Biochemist: The target is a UPF0175 family protein from a Saprospiraceae bacterium, possibly just one domain of it. The binder is a nanobody, numbered sequentially rather than by an antibody scheme.

Target sequence: MVLIDDSLLEAASMSEQELKVELALMLYAQQRLSFGQARKLADMGYYEFEKLLFDRHIASHYDIEEFKEDIKTVEILRRDSNQ

Starting nanobody: QVQLVESGGGSVQAGGSLRLSCAASGSTFGIIIMGWYRQAPGKQRELVAAITAFGNTAYADFVKGRFTISRDNAKNTVYLQMNSLKPEDTAVYYCKAVQESPRNPDVFYDYWGQGTQVTVSS

In silico complex, binder last:
């Protein structure tokens, strides 16, 4: 768990949610988090986070393995991937 | 509830081209990914190409630049332009859509089309 003093956020004119979004964008752009990890840090759905990257002109490094990883849990739970 | 209808399949000689289309209808809000899978007789269904709502694409290695996926968001339609076709591309091609639940963004729904046959003769 990471704690950030509320007075510092107030001084920066940032909410906790805004801070999480900026961290998610930074860590995704630095390739330190996957799309799925970054969108969860930002507390956003897939569409919302992809729109944010698009609006901020942040390149999406979308490849087949990242695609499979990002949606793998849903396919396992709903469809079975016992292939 | 989403319905997917594929079209554009058929028979073509090796080296030829086909353009597949997949139109989504019904409750299409929240579709985040659409794509194409294929299944040849006796083989497992495999991902060919996928495209996201904002135009990010992914391709299977066997595509090797021969196919291009594209999307018309106004029509909720995706296309697969298939060039330089080989007999190995013979398969039933299925459209897939992934829809994000509006109530829980960690819940997704899959929808499949009925498939369209592509046959490439030598």
């Amino acid at each position: 768990m990471v704690l950030i003093d509320d007075s510092l956020l107030e001084a920066a004119s940032m909410s906790e949610q805004e801070l999480k979004v900026e961290l998610a964008l930074m860590l995704y752009a630095q390739q330190r988090l996957s799309f799925g990890q970054a969108r969860k840090l930002a507390d956003m759905g897939y569409y919302e986070f992809e729109k944010l990257l698009f609006d901020r002109h942040i390149a999406s490094h979308y490849d087949i393995e990242e695609f499979k990883e990002d949606i793998k849990t849903v396919e396992i739970l709903r469809r079975d991937s016992n292939q | 509830q989403v319905q997917l209808v594929e079209s554009g399949g058929g028979s073509v000689q090796a080296g030829g081209s086909l353009r597949l289309s997949c139109a989504a209808s019904g409750s299409t809000f929240g579709i985040i990914i659409m794509g194409w899978y294929r299944q040849a007789p006796g083989k497992q269904r495999e991902l060919v190409a996928a495209i996201t709502a904002f135009g990010n694409t992914a391709y299977a290695d066997f595509v090797k630049g021969r196919f291009t996926i594209s999307r018309d968001n106004a029509k909720n339609t995706v296309y697969l332009q298939m060039n330089s076709l080989k007999p190995e591309d013979t398969a039933v091609y299925y459209c897939k859509a992934v829809q994000e639940s509006p109530r829980n963004p960690d819940v997704f729904y899959d929808y499949w089309g009925q498939g369209t046959q592509v046959t490439v003769s030598s």

Where does it sit?

Structural biologist: On a mostly helical surface, where the target's aromatic Tyr46, Tyr47, Tyr62 and Phe67 lie alongside charged residues such as Arg39 and Glu50. All the structures and binding effects here are computed predictions, not measurements.

Biochemist: The first candidate carries I32V/P105D. How does it fare?

Structural biologist: The pair is predicted to be harmless, with no gain. In CDR1, Val32 rests against the target's Tyr46 and Tyr47 as isoleucine does, so one carbon seems dispensable. In CDR3, Asp105 loses proline's contact with target Gly45, while binder Phe108 picks up target Tyr46.

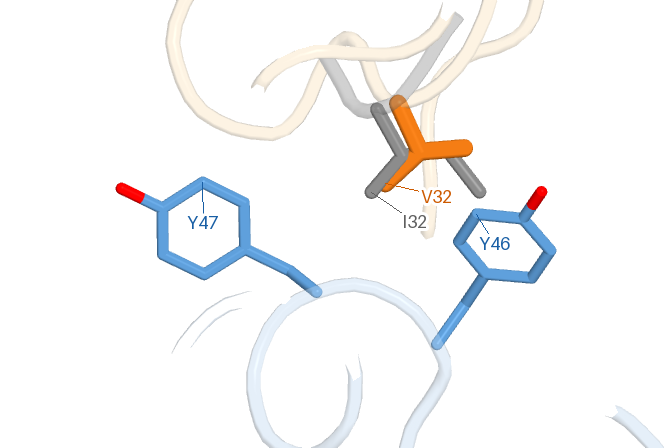
I32V beside target Tyr46 and Tyr47, with the old side chain gray, the new one orange and target residues blue. Dashes in these pictures mark polar contacts in a single prediction; the discussion ignores those that don't recur across predictions.

Biochemist: What about T57S/Y109H?

Structural biologist: Predicted binding is about the same, though the pose shifts. Binder position 57 only grazes target Tyr62 either way, and His109 gives up tyrosine's faint contact with target Arg78. We keep the starting design.

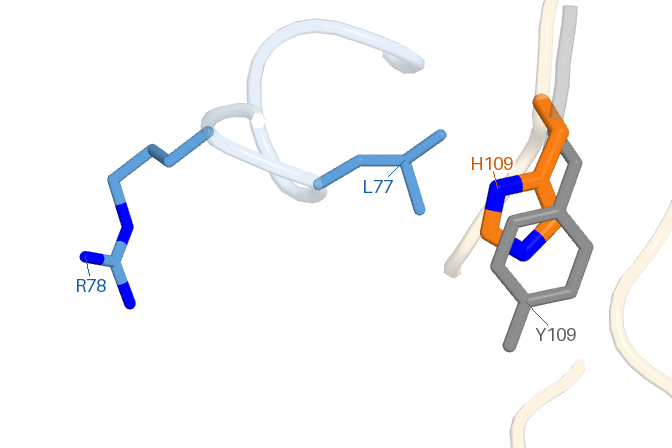
Y109H with target Leu77 and Arg78.

Biochemist: And I33L/F54D?

Structural biologist: That is computed to be strongly unfavorable, and no reliable complex emerges. Binder Ile33 normally meets target Phe67, while the binder's Phe54, in CDR2, nestles among target Tyr47, Glu50, Lys51 and Phe54. Aspartate would remove that ring and bring negative charge near Glu50, a plausible cause, though Leu33 may contribute.

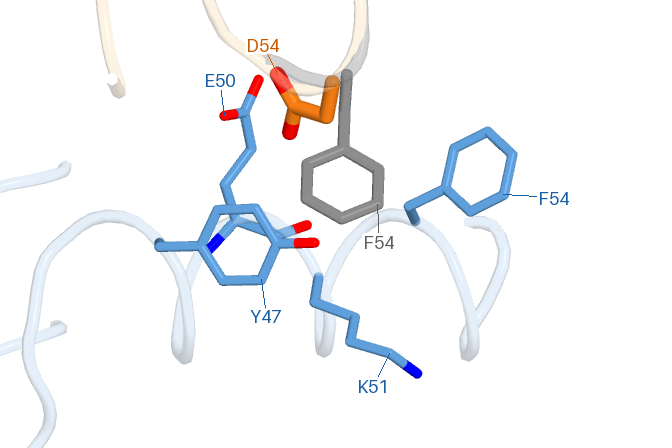
F54D laid onto the earlier pose, with target Tyr47, Glu50, Lys51 and Phe54.

Biochemist: How does T57L/E100Y do?

Structural biologist: It is expected to hurt badly, leaving the nanobody's placement uncertain. Binder Glu100 lies against target Gly45 and Tyr46 and hydrogen-bonds to the latter's backbone. A bulky ring may not fit there, but I can't separate that from enlarging the peripheral position 57.

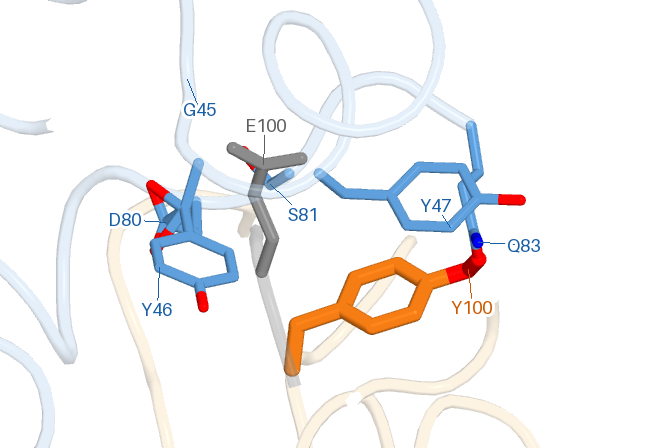
E100Y with target Gly45, Tyr46, Tyr47, Asp80, Ser81 and Gln83.

Biochemist: Next is I32G/T52I.

Structural biologist: This is predicted to weaken binding greatly, with no dependable pose. Glycine removes the side chain facing target Tyr46 and Tyr47, and isoleucine cannot make binder Thr52's hydrogen bond to target Glu50. Either loss could matter.

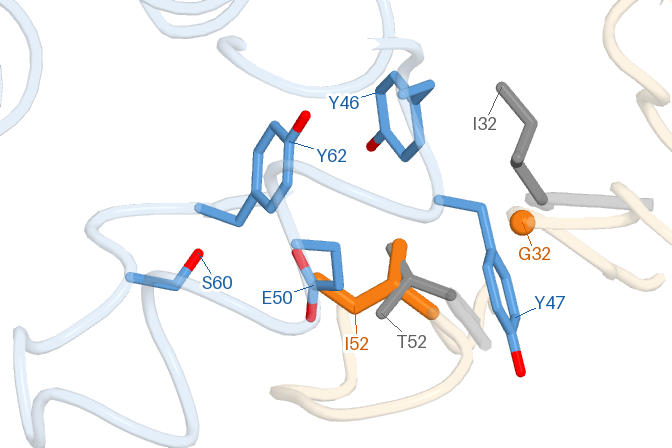
T52I and I32G with target Tyr46, Tyr47, Glu50, Ser60 and Tyr62.

Biochemist: What happens with T52P/Y109Q?

Structural biologist: The prediction is that it is very harmful, again without a settled complex. Binder Tyr109 has little contact to lose, so I suspect Pro52, which lacks the hydroxyl for target Glu50 and constrains the CDR2 backbone.

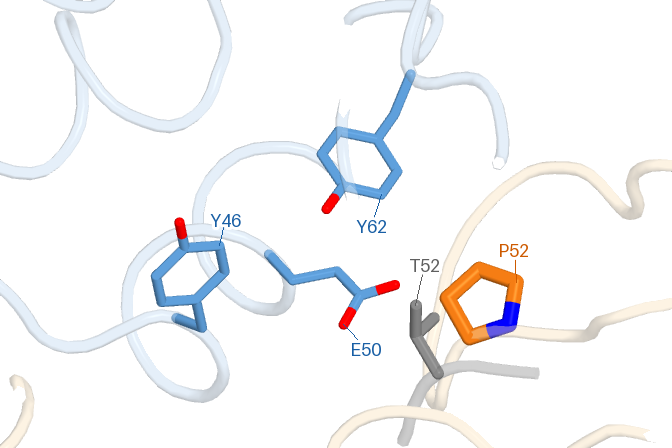
T52P with target Tyr46, Glu50 and Tyr62.

Biochemist: And A50I/T52K?

Structural biologist: This candidate is predicted to bind more tightly and becomes the running best. In a shifted pose, Lys52 stretches along target Tyr46, Glu50 and Tyr62, hydrogen-bonding to Tyr46 and forming a salt bridge with target Asp70. Ile50 adds target Tyr62 to alanine's contact with Phe67, while binder Asn56 loses its hydrogen bond to Glu50. A long, positively tipped chain plausibly suits this aromatic, acidic patch, though the mutations share the credit.

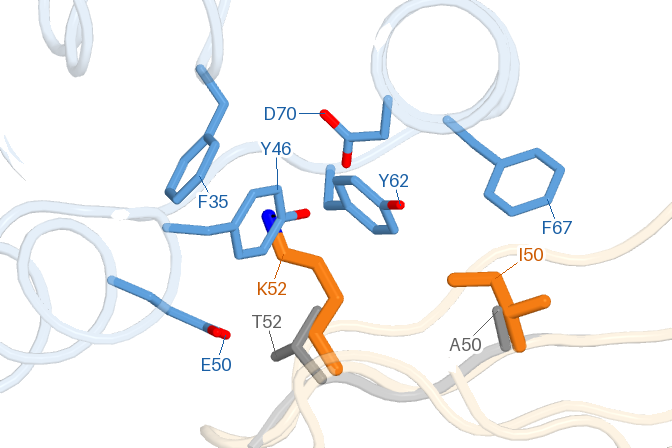
T52K and A50I with target Phe35, Tyr46, Glu50, Tyr62, Phe67 and Asp70.

Biochemist: On that background, what does F54H/E100S do?

Structural biologist: It is computed to be highly unfavorable, and the pose becomes unreliable. Histidine offers a smaller, more polar ring to the patch around target Tyr47. Serine is probably too short to preserve binder Glu100's hydrogen bonds to the backbone of target Tyr46 and Tyr47.

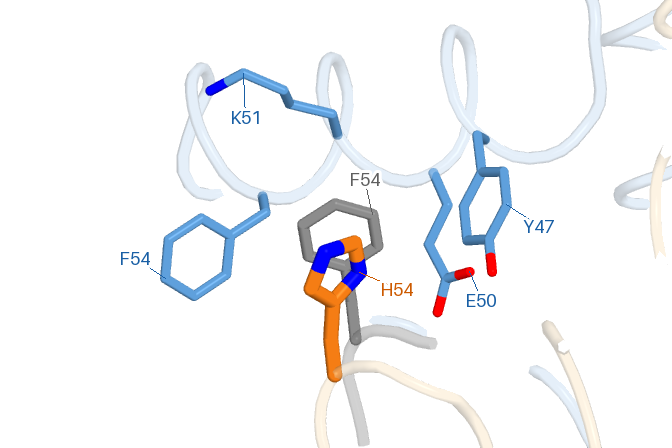
F54H with target Tyr47, Glu50, Lys51 and Phe54.

Biochemist: What of G30I/F108W?

Structural biologist: Together they are predicted to strengthen binding, and both join the running best. Ile30 gives CDR1 a contact with target Tyr47 that glycine lacks. Trp108 keeps phenylalanine's contacts with target Tyr46 and Val74, adds Ile76, and pairs its backbone with those of target Glu75 and Leu77. The added nonpolar surface and backbone pairing seem to outweigh some lost contacts at binder Glu100 and Asp110.

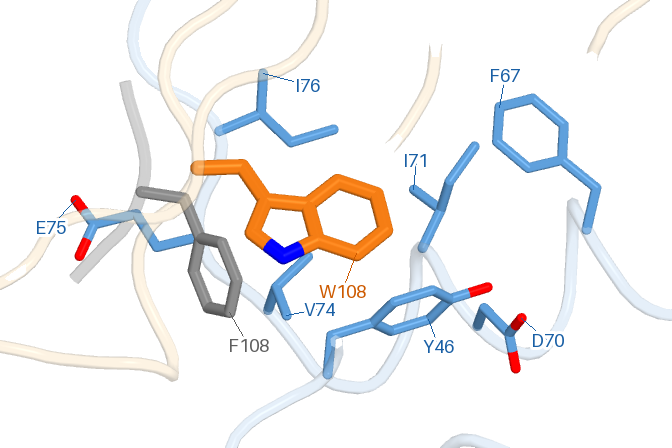
F108W with target Tyr46, Phe67, Asp70, Ile71, Val74, Glu75 and Ile76.

Biochemist: Does Y59R/P105S change anything?

Structural biologist: It is computed to be roughly neutral and isn't kept. Binder residue 59 merely brushes target Ile64 in both forms. Ser105 trades proline's contact with target Gly45 for glancing ones nearby, and binder Asp106 gains a salt bridge to target Lys40. Both mutated positions look peripheral.

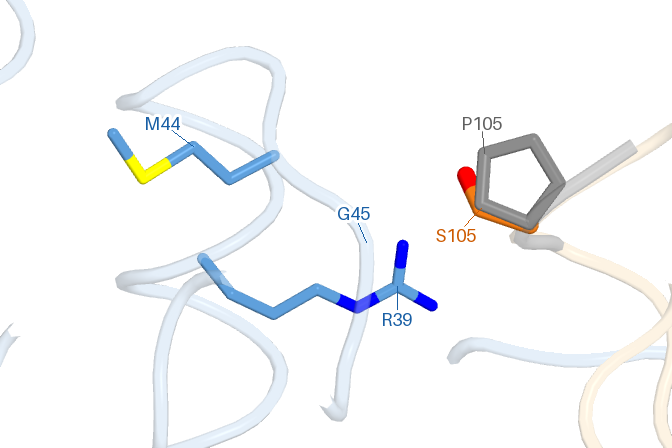
P105S with target Arg39, Met44 and Gly45.

Biochemist: How about F54V/Y111F?

Structural biologist: That is expected to hurt. Val54 keeps its contact and backbone hydrogen bond with target Glu50 but no longer reaches target Tyr47, Lys51 or Phe54. Binder position 111 meets target Arg79 with either ring, so the missing aromatic at 54 is the likelier cause.

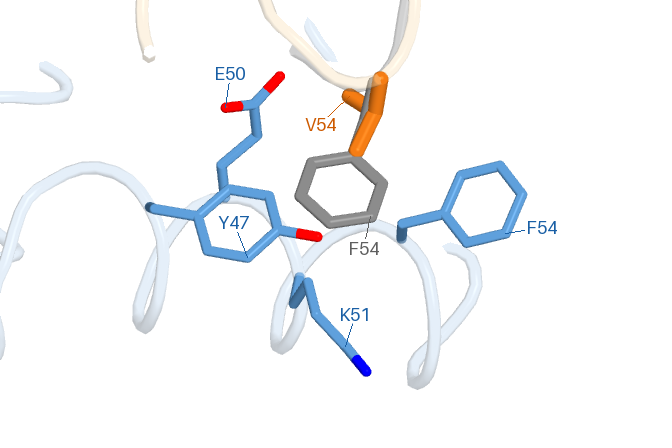
F54V with target Tyr47, Glu50, Lys51 and Phe54.

Biochemist: And I50W/N56V?

Structural biologist: The candidate is predicted to bind more weakly. Trp50 touches the same target Tyr62 and Phe67 as isoleucine, while binder Leu47 loses Phe67 and binder Ala58 loses target Ile64, perhaps through crowding. Val56 lies against target Ser60 and Tyr62 but cannot make asparagine's hydrogen bond to Ser60.

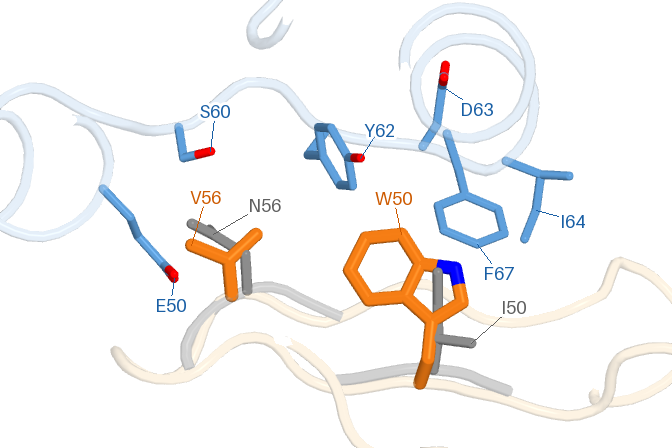
N56V and I50W with target Glu50, Ser60, Tyr62, Asp63, Ile64 and Phe67.

Biochemist: What does W108Y/D110E give?

Structural biologist: It is computed to be unfavorable, and the contacts don't really explain why. Tyr108 retains tryptophan's partners and even adds a hydrogen bond to the backbone of target Tyr46. Glu110 preserves aspartate's backbone pairing with target Leu77 and Arg79. The smaller ring may fill its space less well.

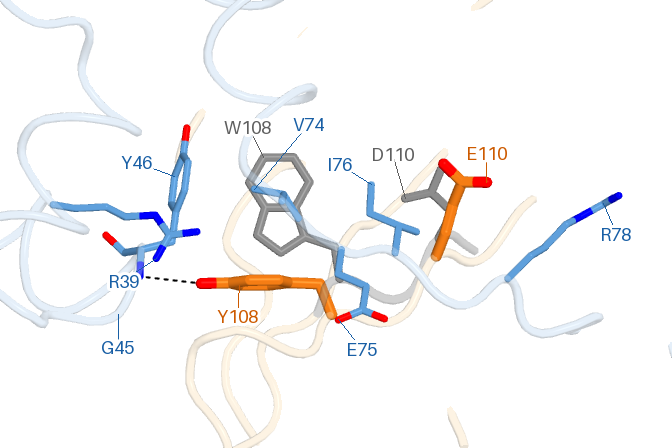
W108Y and D110E with target Arg39, Gly45, Tyr46, Val74, Glu75, Ile76 and Arg78.

Biochemist: Next comes K52L/Y109E.

Structural biologist: This is predicted to be harmless, but no improvement, so it isn't carried forward. Leu52 loses the hydrogen bond to target Tyr46, stays against Glu50 and Tyr62, and reaches target Phe35. Glu109 swaps ring contacts with target Leu77 and Arg79 for a salt bridge to Arg79. Either position 52 can do without its charge, or the new bridge compensates.

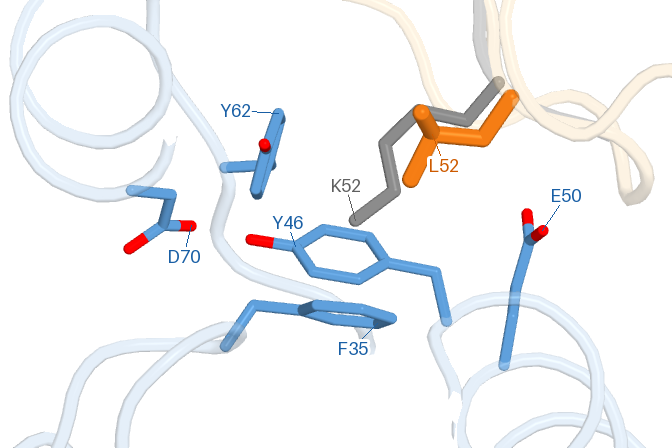
K52L with target Phe35, Tyr46, Glu50, Tyr62 and Asp70.

Biochemist: And Y59F/Y109F?

Structural biologist: It is expected to make little difference, and the running best stands. Phe59 still skims target Ile64, and Phe109 still leans on target Leu77 and Arg79, suggesting that neither tyrosine hydroxyl contributes much.

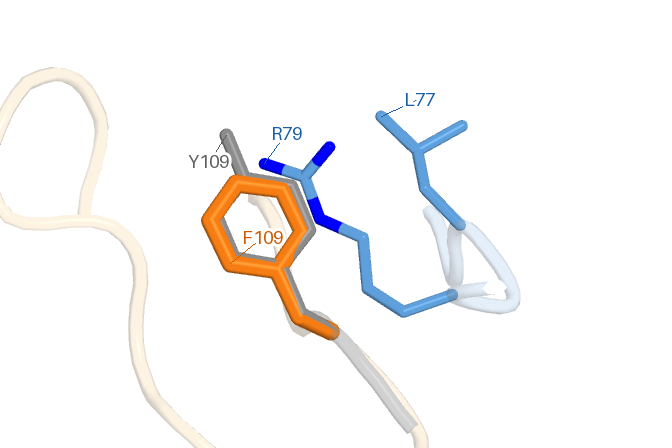
Y109F with target Leu77 and Arg79.

Biochemist: What about D106S/W108D?

Structural biologist: The pair is predicted to weaken binding. Ser106 loses aspartate's salt bridge to target Arg39 and its backbone pairing with Glu75. Asp108 still touches target Val74 and gains a backbone hydrogen bond to Arg78, but gives up Tyr46, Ile76 and the earlier pairing. The pose shifts, and a small charged residue seems a poor substitute for a broad ring.

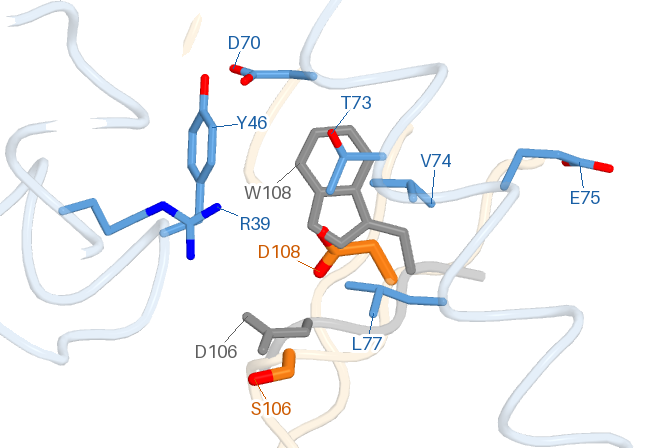
W108D and D106S with target Arg39, Tyr46, Asp70, Thr73, Val74, Glu75 and Leu77.

Biochemist: How does K52I/P105H fare?

Structural biologist: It is predicted to be harmful. Ile52 keeps target Glu50 and Tyr62 but loses Tyr46, without reaching Phe35 as leucine does. His105 actually adds contact with target Met44 and a hydrogen bond to the backbone of Gly45. That points tentatively to position 52, where isoleucine may lack reach.

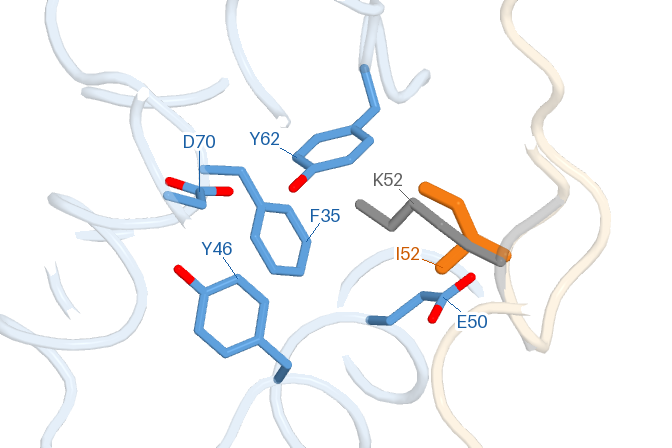
K52I with target Phe35, Tyr46, Glu50, Tyr62 and Asp70.

Biochemist: And I50A/F54Y?

Structural biologist: This is expected to help, and it becomes the running best. Tyr54 keeps all of phenylalanine's contacts and adds a hydrogen bond to target Tyr47. Position 50 returns to alanine, giving up target Tyr62 but keeping Phe67. The pose shifts, bringing binder Ile33, Tyr37 and Lys96 against target Asp70, Phe67 and Ile71 respectively, while binder Asp106 loses its salt bridge. The hydroxyl, the freed space or both could be responsible.

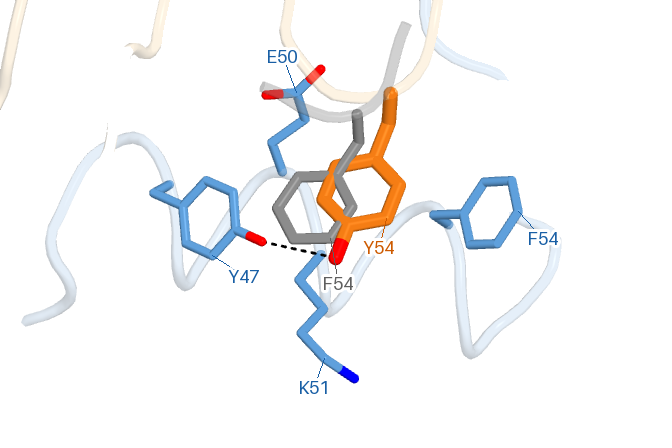
F54Y with target Tyr47, Glu50, Lys51 and Phe54.

Biochemist: What does N56H/V98A do?

Structural biologist: It is computed to be markedly unfavorable. His56 stays near target Ser60 and Tyr62 but loses the hydrogen bond to Ser60, and Ala98 drops valine's contact with target Val74. The recently gained contacts of binder Ile33, Tyr37 and Lys96 also vanish. Binder Asp106 regains salt bridges, apparently without making up the loss.

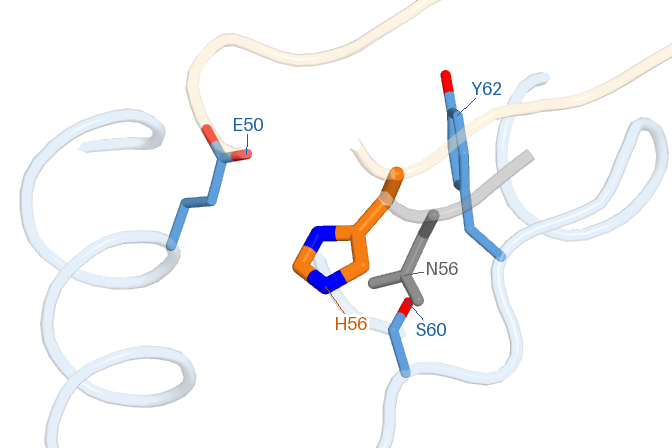
N56H with target Glu50, Ser60 and Tyr62.

Biochemist: So which design is best overall?

Structural biologist: The one carrying G30I/T52K/F54Y/F108W. It is predicted to bind much more tightly than the starting nanobody, and its modelled interface is confident.

Final sequence: QVQLVESGGGSVQAGGSLRLSCAASGSTFIIIIMGWYRQAPGKQRELVAAIKAYGNTAYADFVKGRFTISRDNAKNTVYLQMNSLKPEDTAVYYCKAVQESPRNPDVWYDYWGQGTQVTVSS

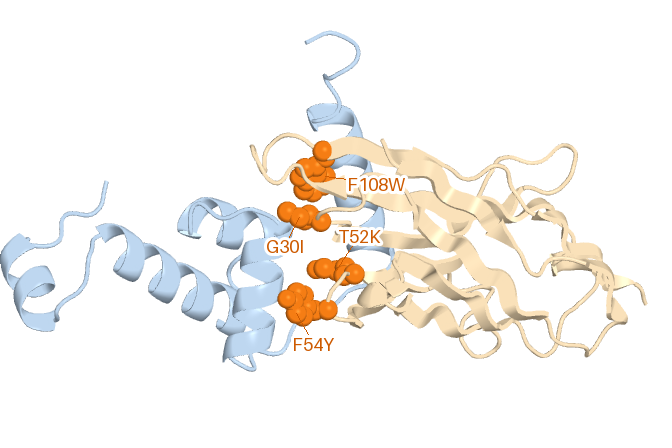
The final complex, with the target pale blue, the binder pale orange and side chains that differ from the start as orange spheres.

Biochemist: What does this target want from a binder?

Structural biologist: The predictions favor covering its aromatic surface with well-fitted side chains, supported by hydrogen bonds. Binder position 54 wants a phenylalanine or tyrosine ring beside target Tyr47, with tyrosine in the best design. Position 108 favors tryptophan against target Tyr46 and Val74. Position 52 favors lysine along target Tyr46, Glu50 and Tyr62, though leucine is tolerated alongside Glu109. Aliphatic residues at binder positions 30, 32 and 33 cover target Tyr47, Tyr46 and Phe67, and alanine suffices at 50. The binder's Asn56, Val98 and Glu100 look worth keeping for target Ser60, Val74 and the Tyr46 backbone. Binder positions 59 and 109 appear more forgiving.

The candidates that do poorly suggest avoiding aspartate, histidine or valine at binder position 54, proline or isoleucine at 52, glycine at 32, tryptophan at 50, and tyrosine or aspartate at 108. Since every mutation comes paired with another, these preferences are inferences from the overall pattern.